# Side-chain changes in a minibinder against a Maricaulis acetyltransferase

The target was an acetyltransferase (GNAT) domain-containing protein from Maricaulis.

Target sequence: MPPEMLSGEGGAIRLCEHLEPRAPTHVPTLRYAIEAAGQTVGEVRVRLGDSDDLKRHFGQIGYEVYPAYRGRGHASLACQLALTVMRDLGYGEAWITCNPENLASRRVCDKAGAELVEIIDIPVEHVMYEHGIRQKCRYRIVL

Starting binder: MSEKLKEFLEKLTPEERKRVEEIYEKHGGKLTQETVDSIDEYLYIAGYQNISRAYDELIDILRNQ

Predicted structure:
């Protein structure tokens, strides 16, 4: 069973939903609310599995902080707590991907101690390419 | 487009909003199940850092129009 709630300094994540795949490219996903000072300030997702597509393109952890709460360290804390979720689930490593120009997400990865393994091109046949995504940074952290 | 759909679009970044509007117009300016699936596909790829419940919200809008 995934953790229902994890807390850290200045905030927490709380399990809201187990998302079932709606399409062949989706994977089962744990959706957590990011909470701080009695407010929901964003979400973090843990995408379950270890396929190449997941580790190279979609990433196993994704997060969003609502615009009004950005710049306050919420994404970094949420990412670190999500890494603990993955550790509790038995993963030996986590892969996080982001567009190279997403400097905020890259800083979150750096603060979590993740290693930038490579920047890859998205294959022309991948659905991400159709939607204008051309490259991904691949970050790895040992759990 | 409906007011609820406009409110949804306001939550997106400018780049996401532009792409979602393109998808919406590609589907004839109508929010059908096919439109929602296409928007969800894009947002799953690009917007997972911004909108976490987009599919459920779009389904709600579709069902209440």
């Amino acid at each position: 069973m995934p953790p229902e709630m994890l807390s850290g300094e200045g905030g927490a994540i709380r399990l809201c939903e187990h998302l079932e795949p709606r399409a062949p490219t989706h994977v089962p996903t744990l959706r957590y609310a990011i909470e701080a000072a009695g407010q929901t300030v964003g979400e973090v997702r843990v995408r379950l599995g270890d396929s190449d597509d997941l580790k190279r393109h979609f990433g196993q952890i994704g997060y969003e902080v609502y615009p009004a709460y950005r710049g306050r360290g919420h994404a970094s804390l949420a990412c670190q707590l999500a890494l603990t979720v993955m550790r509790d689930l038995g993963y030996g490593e986590a892969w996080i991907t982001c567009n190279p120009e997403n400097l905020a997400s890259r800083r979150v990865c750096d603060k979590a101690g993740a290693e930038l393994v490579e920047i890859i091109d998205i294959p022309v046949e991948h659905v991400m390419y159709e939607h204008g995504i051309r490259q991904k940074c691949r970050y790895r952290i040992v759990l | 487009m409906s007011e609820k759909l406009k409110e949804f679009l306001e939550k997106l970044t400018p780049e996401e909003r532009k792409r979602v509007e393109e998808i919406y117009e590609k589907h004839g300016g109508k929010l059908t199940q096919e439109t929602v699936d296409s928007i969800d596909e894009y947002l799953y790829i690009a917007g997972y850092q911004n909108i976490s419940r987009a599919y459920d919200e779009l389904i709600d809008i579709l069902r209440n129009q």

All structures and binding outcomes below were predicted by computer, not measured.

## Tyr44Asp

Tyr44Asp, in the binder's third helix, was predicted to destabilize the complex. The tyrosine had rested against target His26 and Phe58, whereas the aspartate candidate could not be placed reliably. A short, charged side chain was probably a poor substitute between these rings.

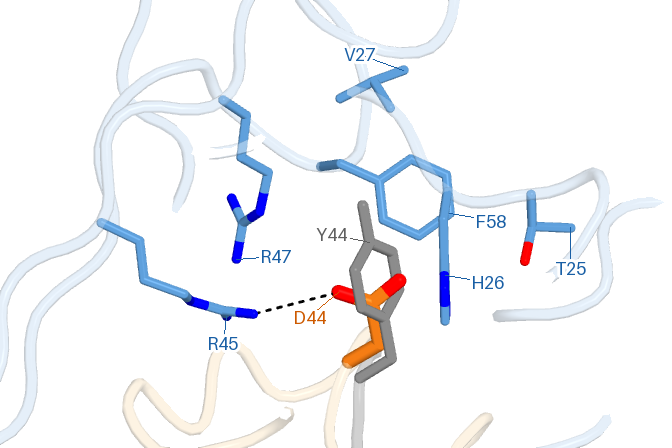
Tyr44Asp near target His26 and Phe58, with the old side chain gray, the new one orange and target residues blue. Throughout, dashed lines are the polar contacts of just the one model drawn; some don't hold up in repeat predictions, and the text doesn't count them.

## Asp40Gln

The modelled interface deteriorated with Asp40Gln, also in the third helix. The aspartate had formed a salt bridge with target Arg22, which neutral glutamine cannot reproduce. That may explain the result, although the candidate's binding position was uncertain.

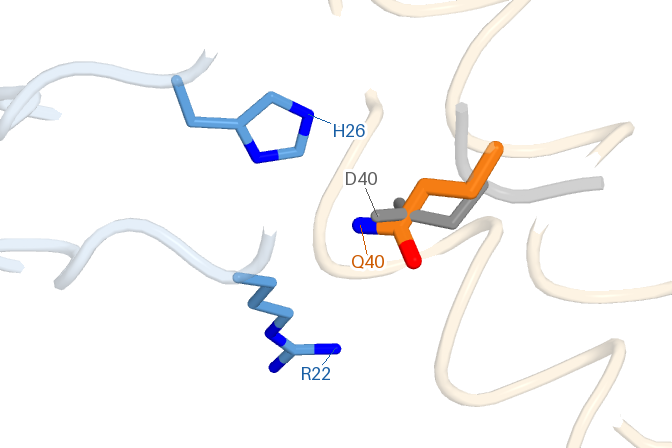
Asp40Gln beside target Arg22 and His26.

## Ser38Lys

Ser38Lys was predicted to be beneficial and was carried into the baseline. This third-helix serine had made no lasting contact with the target. The longer, positively charged lysine reached target Glu130 and formed a salt bridge, the likely source of the gain.

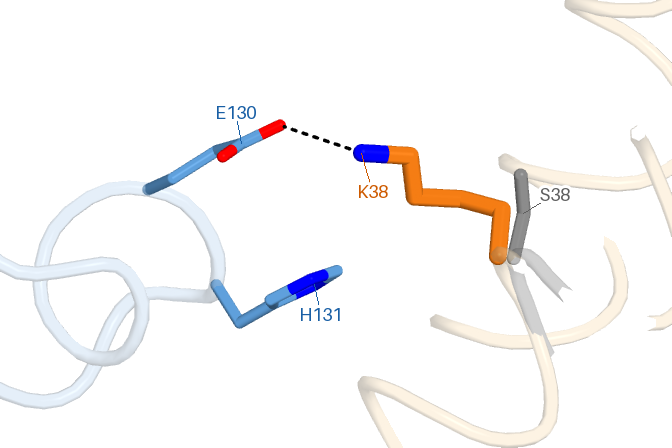
Ser38Lys with target Glu130 and His131.

## Ser52Asn

With Ser52Asn, in the fourth helix, the modelled interface improved, and the change was kept. Like serine, asparagine hydrogen-bonded to target Glu17 and lay against Leu19, but its amide also bonded to Arg22. An amide can both donate and accept hydrogen bonds, which seemed to suit these oppositely charged neighbours. Elsewhere, binder Arg19 gained a hydrogen bond to the backbone of target Glu130.

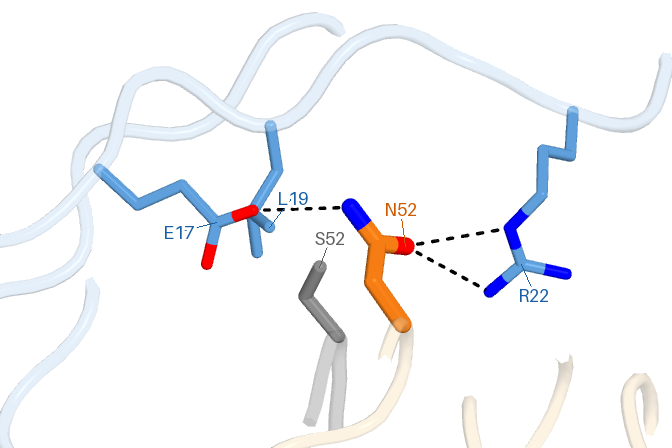
Ser52Asn among target Glu17, Leu19 and Arg22.

## Glu41Gln

Glu41Gln, in the third helix, was predicted to be deleterious. Glutamine removed a like-charge pairing with target Glu130 and still touched Val127, but it lost the glutamate's packing and hydrogen bond with His131. Despite new binder contacts with target Thr25 and His26, binder Arg19 lost some of its contacts and Asp40 its salt bridge. These losses apparently outweighed any relief from repulsion.

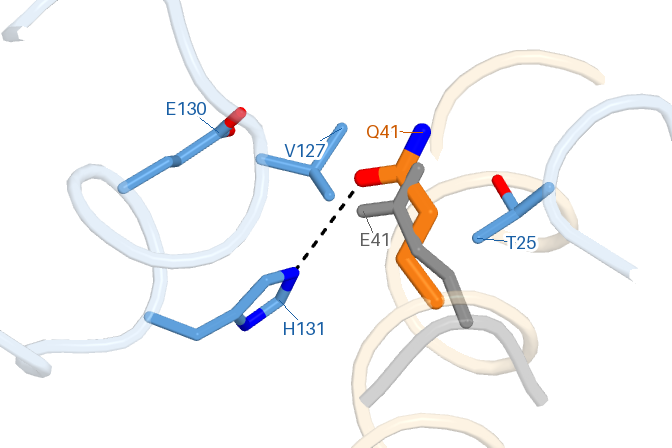
Glu41Gln near target Val127, Glu130 and His131.

## Arg19Lys

Arg19Lys, in the second helix, was predicted to destabilize the complex severely. Arginine had leaned on target His131 and hydrogen-bonded to it and to the Glu130 backbone. Lysine gave no dependable binding arrangement, suggesting that positive charge alone could not replace the flat guanidinium group and its hydrogen-bond donors.

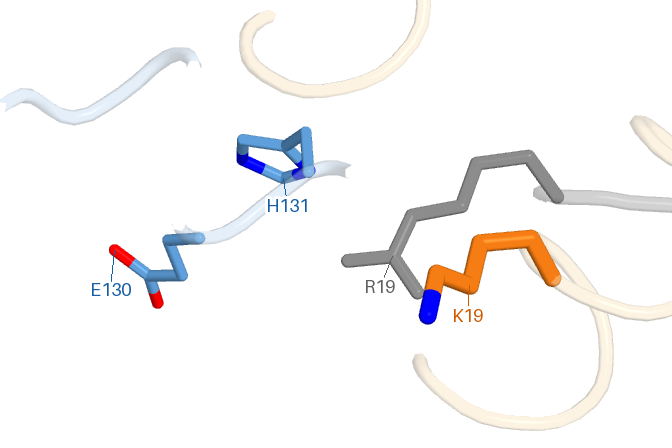
Arg19Lys beside target Glu130 and His131.

## Asn52Tyr

Changing Asn52 to tyrosine caused the modelled interface to deteriorate. The ring still met target Leu19, and the residue added packing with His26 and a hydrogen bond to the Val27 backbone, but the bonds to Glu17 and Arg22 disappeared. Binder Arg53 paired with target Glu17, while Asp40 exchanged its salt bridge for a hydrogen bond to target His26. The compact amide seemed the better match for this polar site.

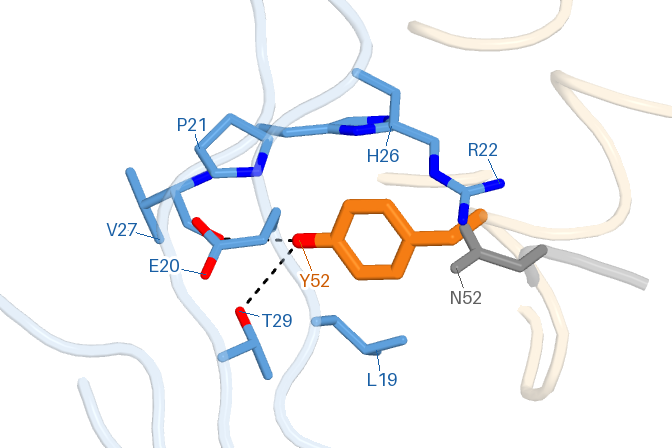
Asn52Tyr with target Leu19, Arg22, His26 and Val27.

## Ile45Tyr

Ile45Tyr was predicted to be strongly deleterious. From the third helix, isoleucine had nestled against target Phe58, Val127, Met128 and His131. The tyrosine candidate could not be positioned with confidence, plausibly because its ring and hydroxyl did not fit this largely hydrophobic pocket.

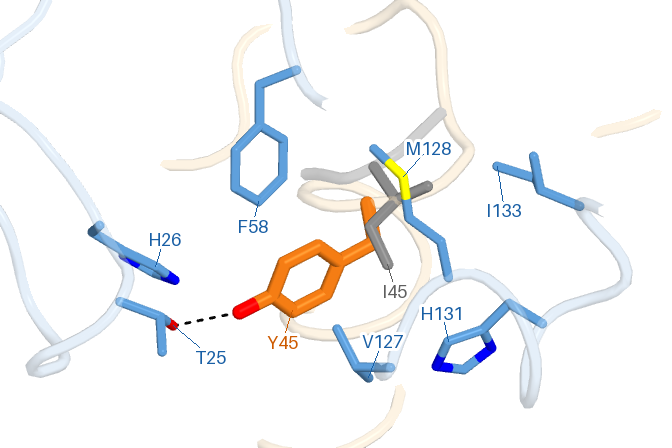
Ile45Tyr among target Phe58, Val127, Met128 and His131.

## Tyr42Asn

The modelled interface deteriorated sharply under Tyr42Asn. This third-helix tyrosine had lain against target His131, and asparagine left the binder's placement in doubt. The small polar residue presumably offered too little surface to cover the histidine.

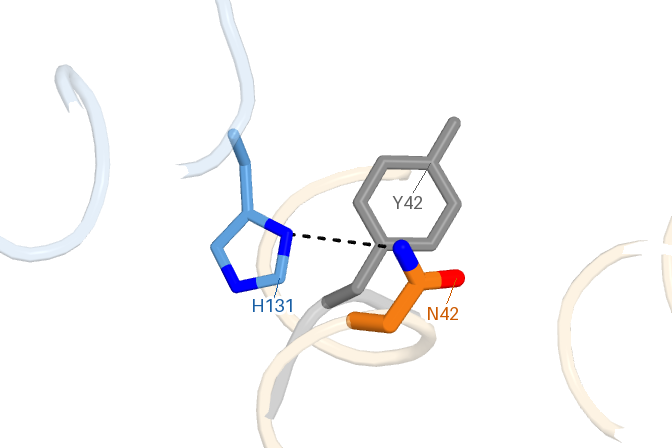
Tyr42Asn next to target His131.

## Arg19Gln

Arg19Gln was predicted to destabilize the complex. Shorter and uncharged, glutamine maintained none of the arginine's contacts with target Glu130 and His131. Together with the lysine result, this pointed to a need for both reach and a guanidinium group, although the contacts did not explain why lysine fared worse.

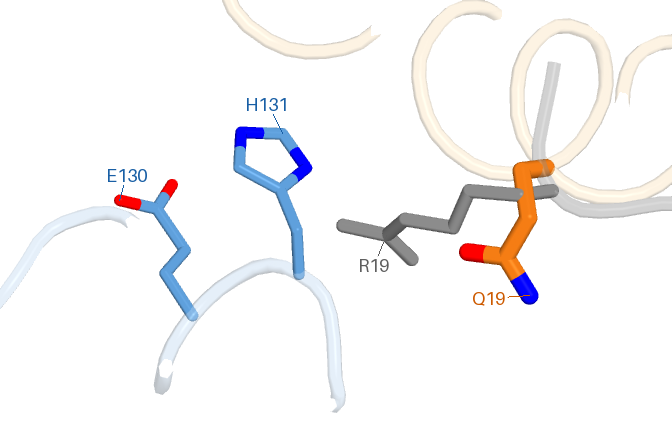
Arg19Gln near target Glu130 and His131.

## Gln49Pro

Gln49Pro, in the loop between the third and fourth helices, was predicted to stabilize the complex substantially and joined the baseline. Glutamine had touched target Tyr66, and proline packed against both Tyr66 and Glu43. Neighbouring binder Asn50 gained packing with target Arg31 and a hydrogen bond from its own backbone to Glu43. Proline restricts backbone rotation, so it may have held the loop in a shape suited to the target's strands.

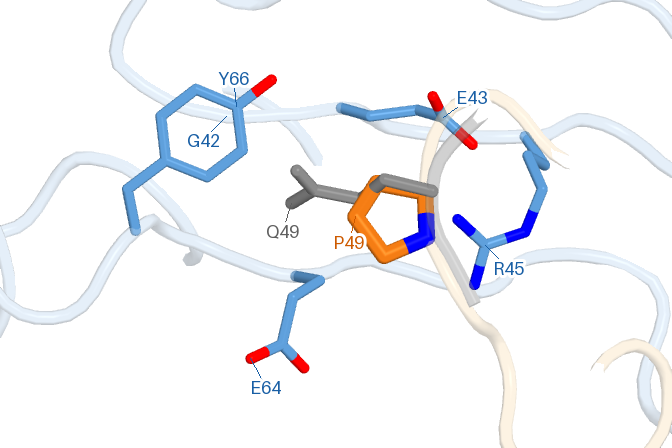
Gln49Pro with target Glu43, Arg45, Glu64 and Tyr66.

## Pro49Tyr

A large deterioration of the modelled interface followed Pro49Tyr. Tyrosine touched the same target residues, Glu43 and Tyr66, and binder Tyr44 gained a hydrogen bond to the backbone of target Val27. However, binder Asn50 stopped packing against target Arg31. So small a shift in contacts hardly explained the result, hinting that proline's value lay in shaping the loop.

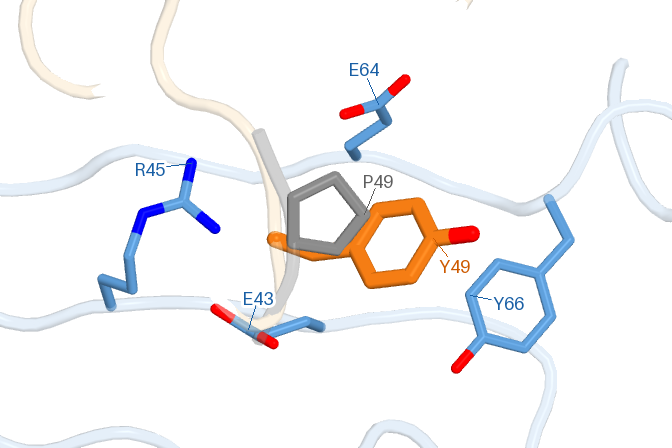
Pro49Tyr beside target Glu43 and Tyr66.

## Ile45Val

Ile45Val was predicted to be neutral, and the baseline kept isoleucine. Valine retained the contacts with target Phe58, Val127, Met128 and His131 and added Ile133, while binder Lys38 no longer rested on target His131. The pocket appeared to accept either branched aliphatic residue, unlike the bulkier tyrosine.

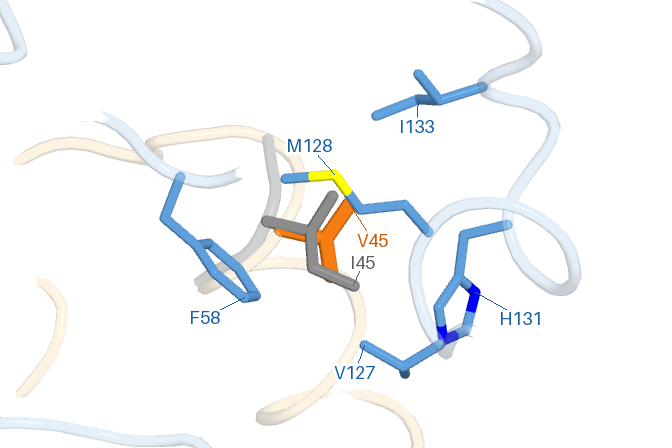
Ile45Val among target Phe58, Val127, Met128, His131 and Ile133.

## Tyr44Gln

Tyr44Gln was predicted to destabilize the complex markedly. Glutamine still touched target His26 and Phe58, and it added packing with Thr25 and a hydrogen bond to that residue's backbone. Yet binder Asp40 traded its salt bridge for hydrogen bonds, Pro49 left target Tyr66, and Asn50 lost its backbone bond to target Glu43. As with aspartate, a polar group seemed unable to replace the aromatic ring.

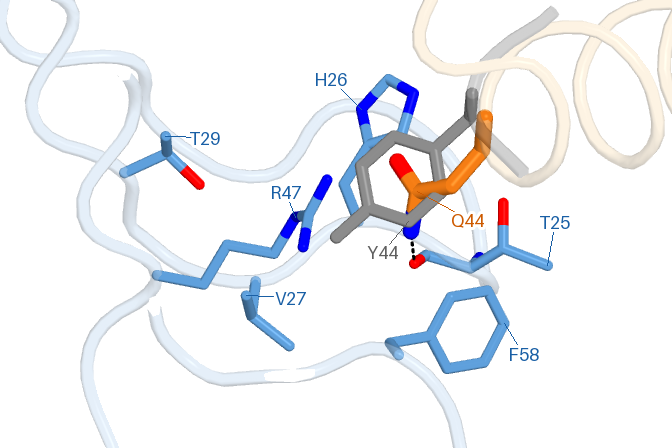
Tyr44Gln near target Thr25, His26 and Phe58.

## Asn50Leu

The loop change Asn50Leu was predicted to be highly deleterious. Asparagine had packed against and hydrogen-bonded to target Arg31. Leucine, whose side chain cannot form hydrogen bonds, kept only the backbone bond to target Glu43, and binder Pro49 lost contact with target Tyr66. The link to Arg31 probably helped to seat the loop.

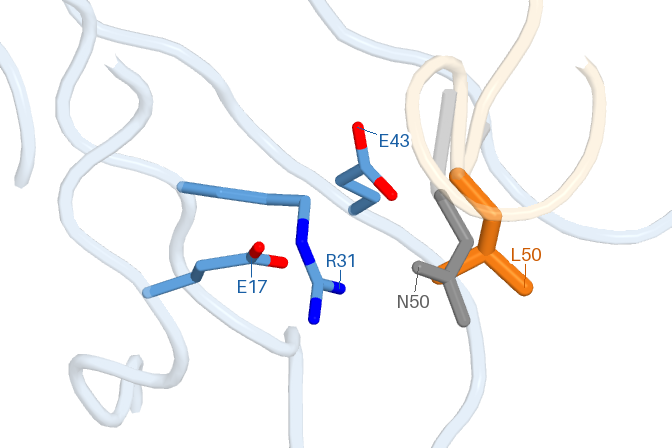
Asn50Leu with target Glu17, Arg31 and Glu43.

## Tyr55Asp

With Tyr55Asp, in the fourth helix, the modelled interface deteriorated greatly. Aspartate preserved the tyrosine's contact with target Arg22 and added a salt bridge, but the binder shifted. Binder Pro49 now touched target Glu64, and Asn50 lost its hold on target Arg31. The broad ring may have supported the binder's orientation in a way the charge pair could not.

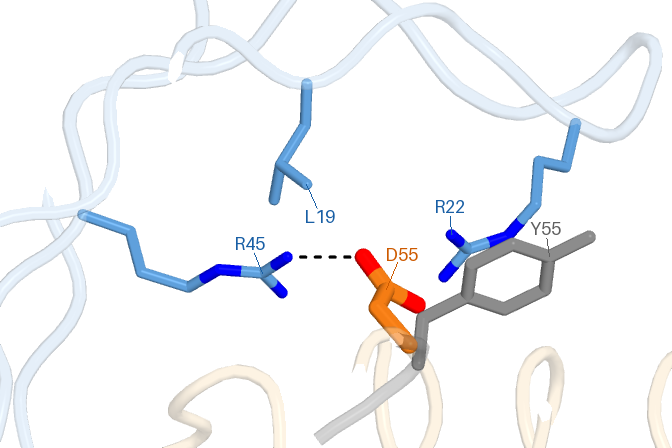
Tyr55Asp near target Leu19, Arg22 and Arg45, with the old binder laid onto the new pose.

## Pro49Asp

Pro49Asp was predicted to destabilize the complex strongly. Proline's packing with target Glu43 and Tyr66 gave way to a hydrogen bond from the aspartate's backbone to target Arg45, and the binder moved. Although new contacts formed with target Thr25, His26 and Arg47, binder Arg19 and Ile45 stopped packing against target His131, and Asp40 lost its salt bridge. Greater loop flexibility was again a plausible cause, perhaps compounded by repulsion from target Glu43.

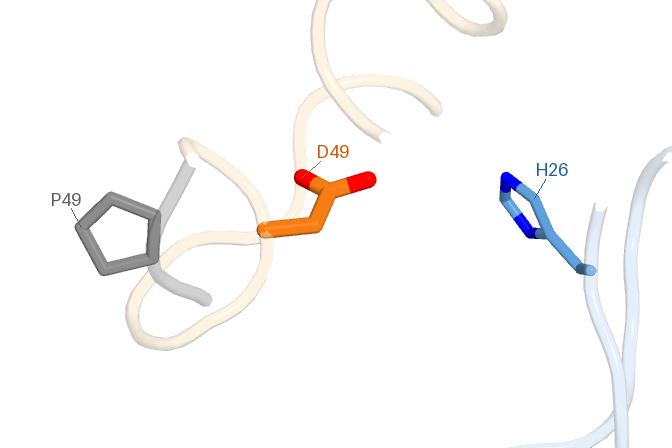
Pro49Asp and target His26, with the old binder laid onto the new pose.

## Tyr42Trp

Tyr42Trp was predicted to be deleterious. Tryptophan rested on target His131 as tyrosine had, but more distant contacts changed. Binder Tyr44 and Asn52 gained contacts with target Val27 and Arg22, respectively, whereas Pro49 left target Tyr66, and Asn50 and Asn52 lost hydrogen bonds to target Arg31 and Glu17. The larger ring may have nudged the binder, though it was predicted to cost less than asparagine.

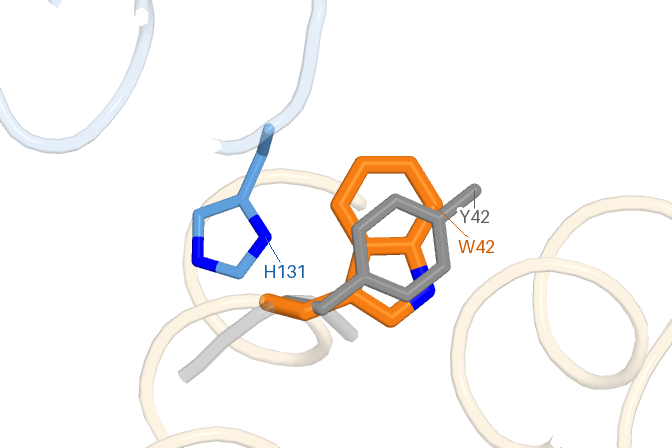
Tyr42Trp next to target His131.

## Ser38Lys + Gln49Pro + Ser52Asn

The best design combined Ser38Lys + Gln49Pro + Ser52Asn. Its interface was modelled with confidence and was predicted to be much improved over that of the starting binder.

Final binder: MSEKLKEFLEKLTPEERKRVEEIYEKHGGKLTQETVDKIDEYLYIAGYPNINRAYDELIDILRNQ

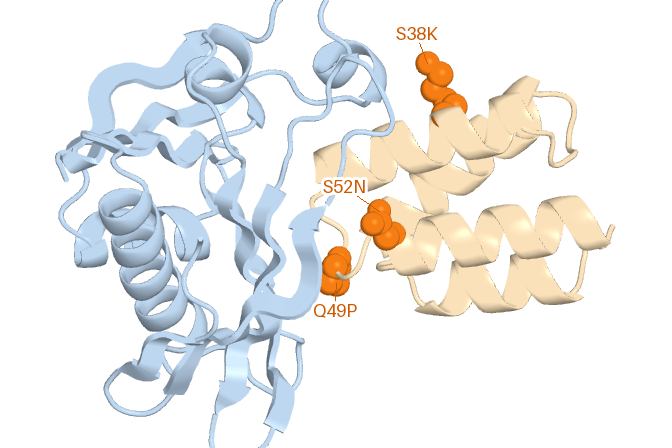
The whole final complex, with the target pale blue, the binder pale orange and side chains that differ from the start as orange spheres.

## What the predictions favored

Around target Glu130 and His131, the predictions favored binder Arg19 and Glu41 for hydrogen bonding, Lys38 for a salt bridge and Tyr42 for a ring of suitable size. Nearby, the pocket formed by target Phe58, Val127 and Met128 suited isoleucine or valine at binder position 45, with aromatic Tyr44 against target His26 and Phe58. Target Arg22 was best met by the charge of binder Asp40, the ring of Tyr55 and the amide of Asn52, which also reached target Glu17. In the binder's loop, the preference was for rigid Pro49 against target Glu43 and Tyr66, followed by polar Asn50 against target Arg31.

The predictions disfavored adding bulk at binder positions 42, 45 and 52, neutralizing Asp40 or Glu41, and replacing the interface tyrosines with smaller polar residues. They also argued against lysine or glutamine at 19, tyrosine or aspartate at 49, and leucine at 50. A new hydrogen bond or salt bridge was often not enough for a predicted gain when established contacts elsewhere were lost.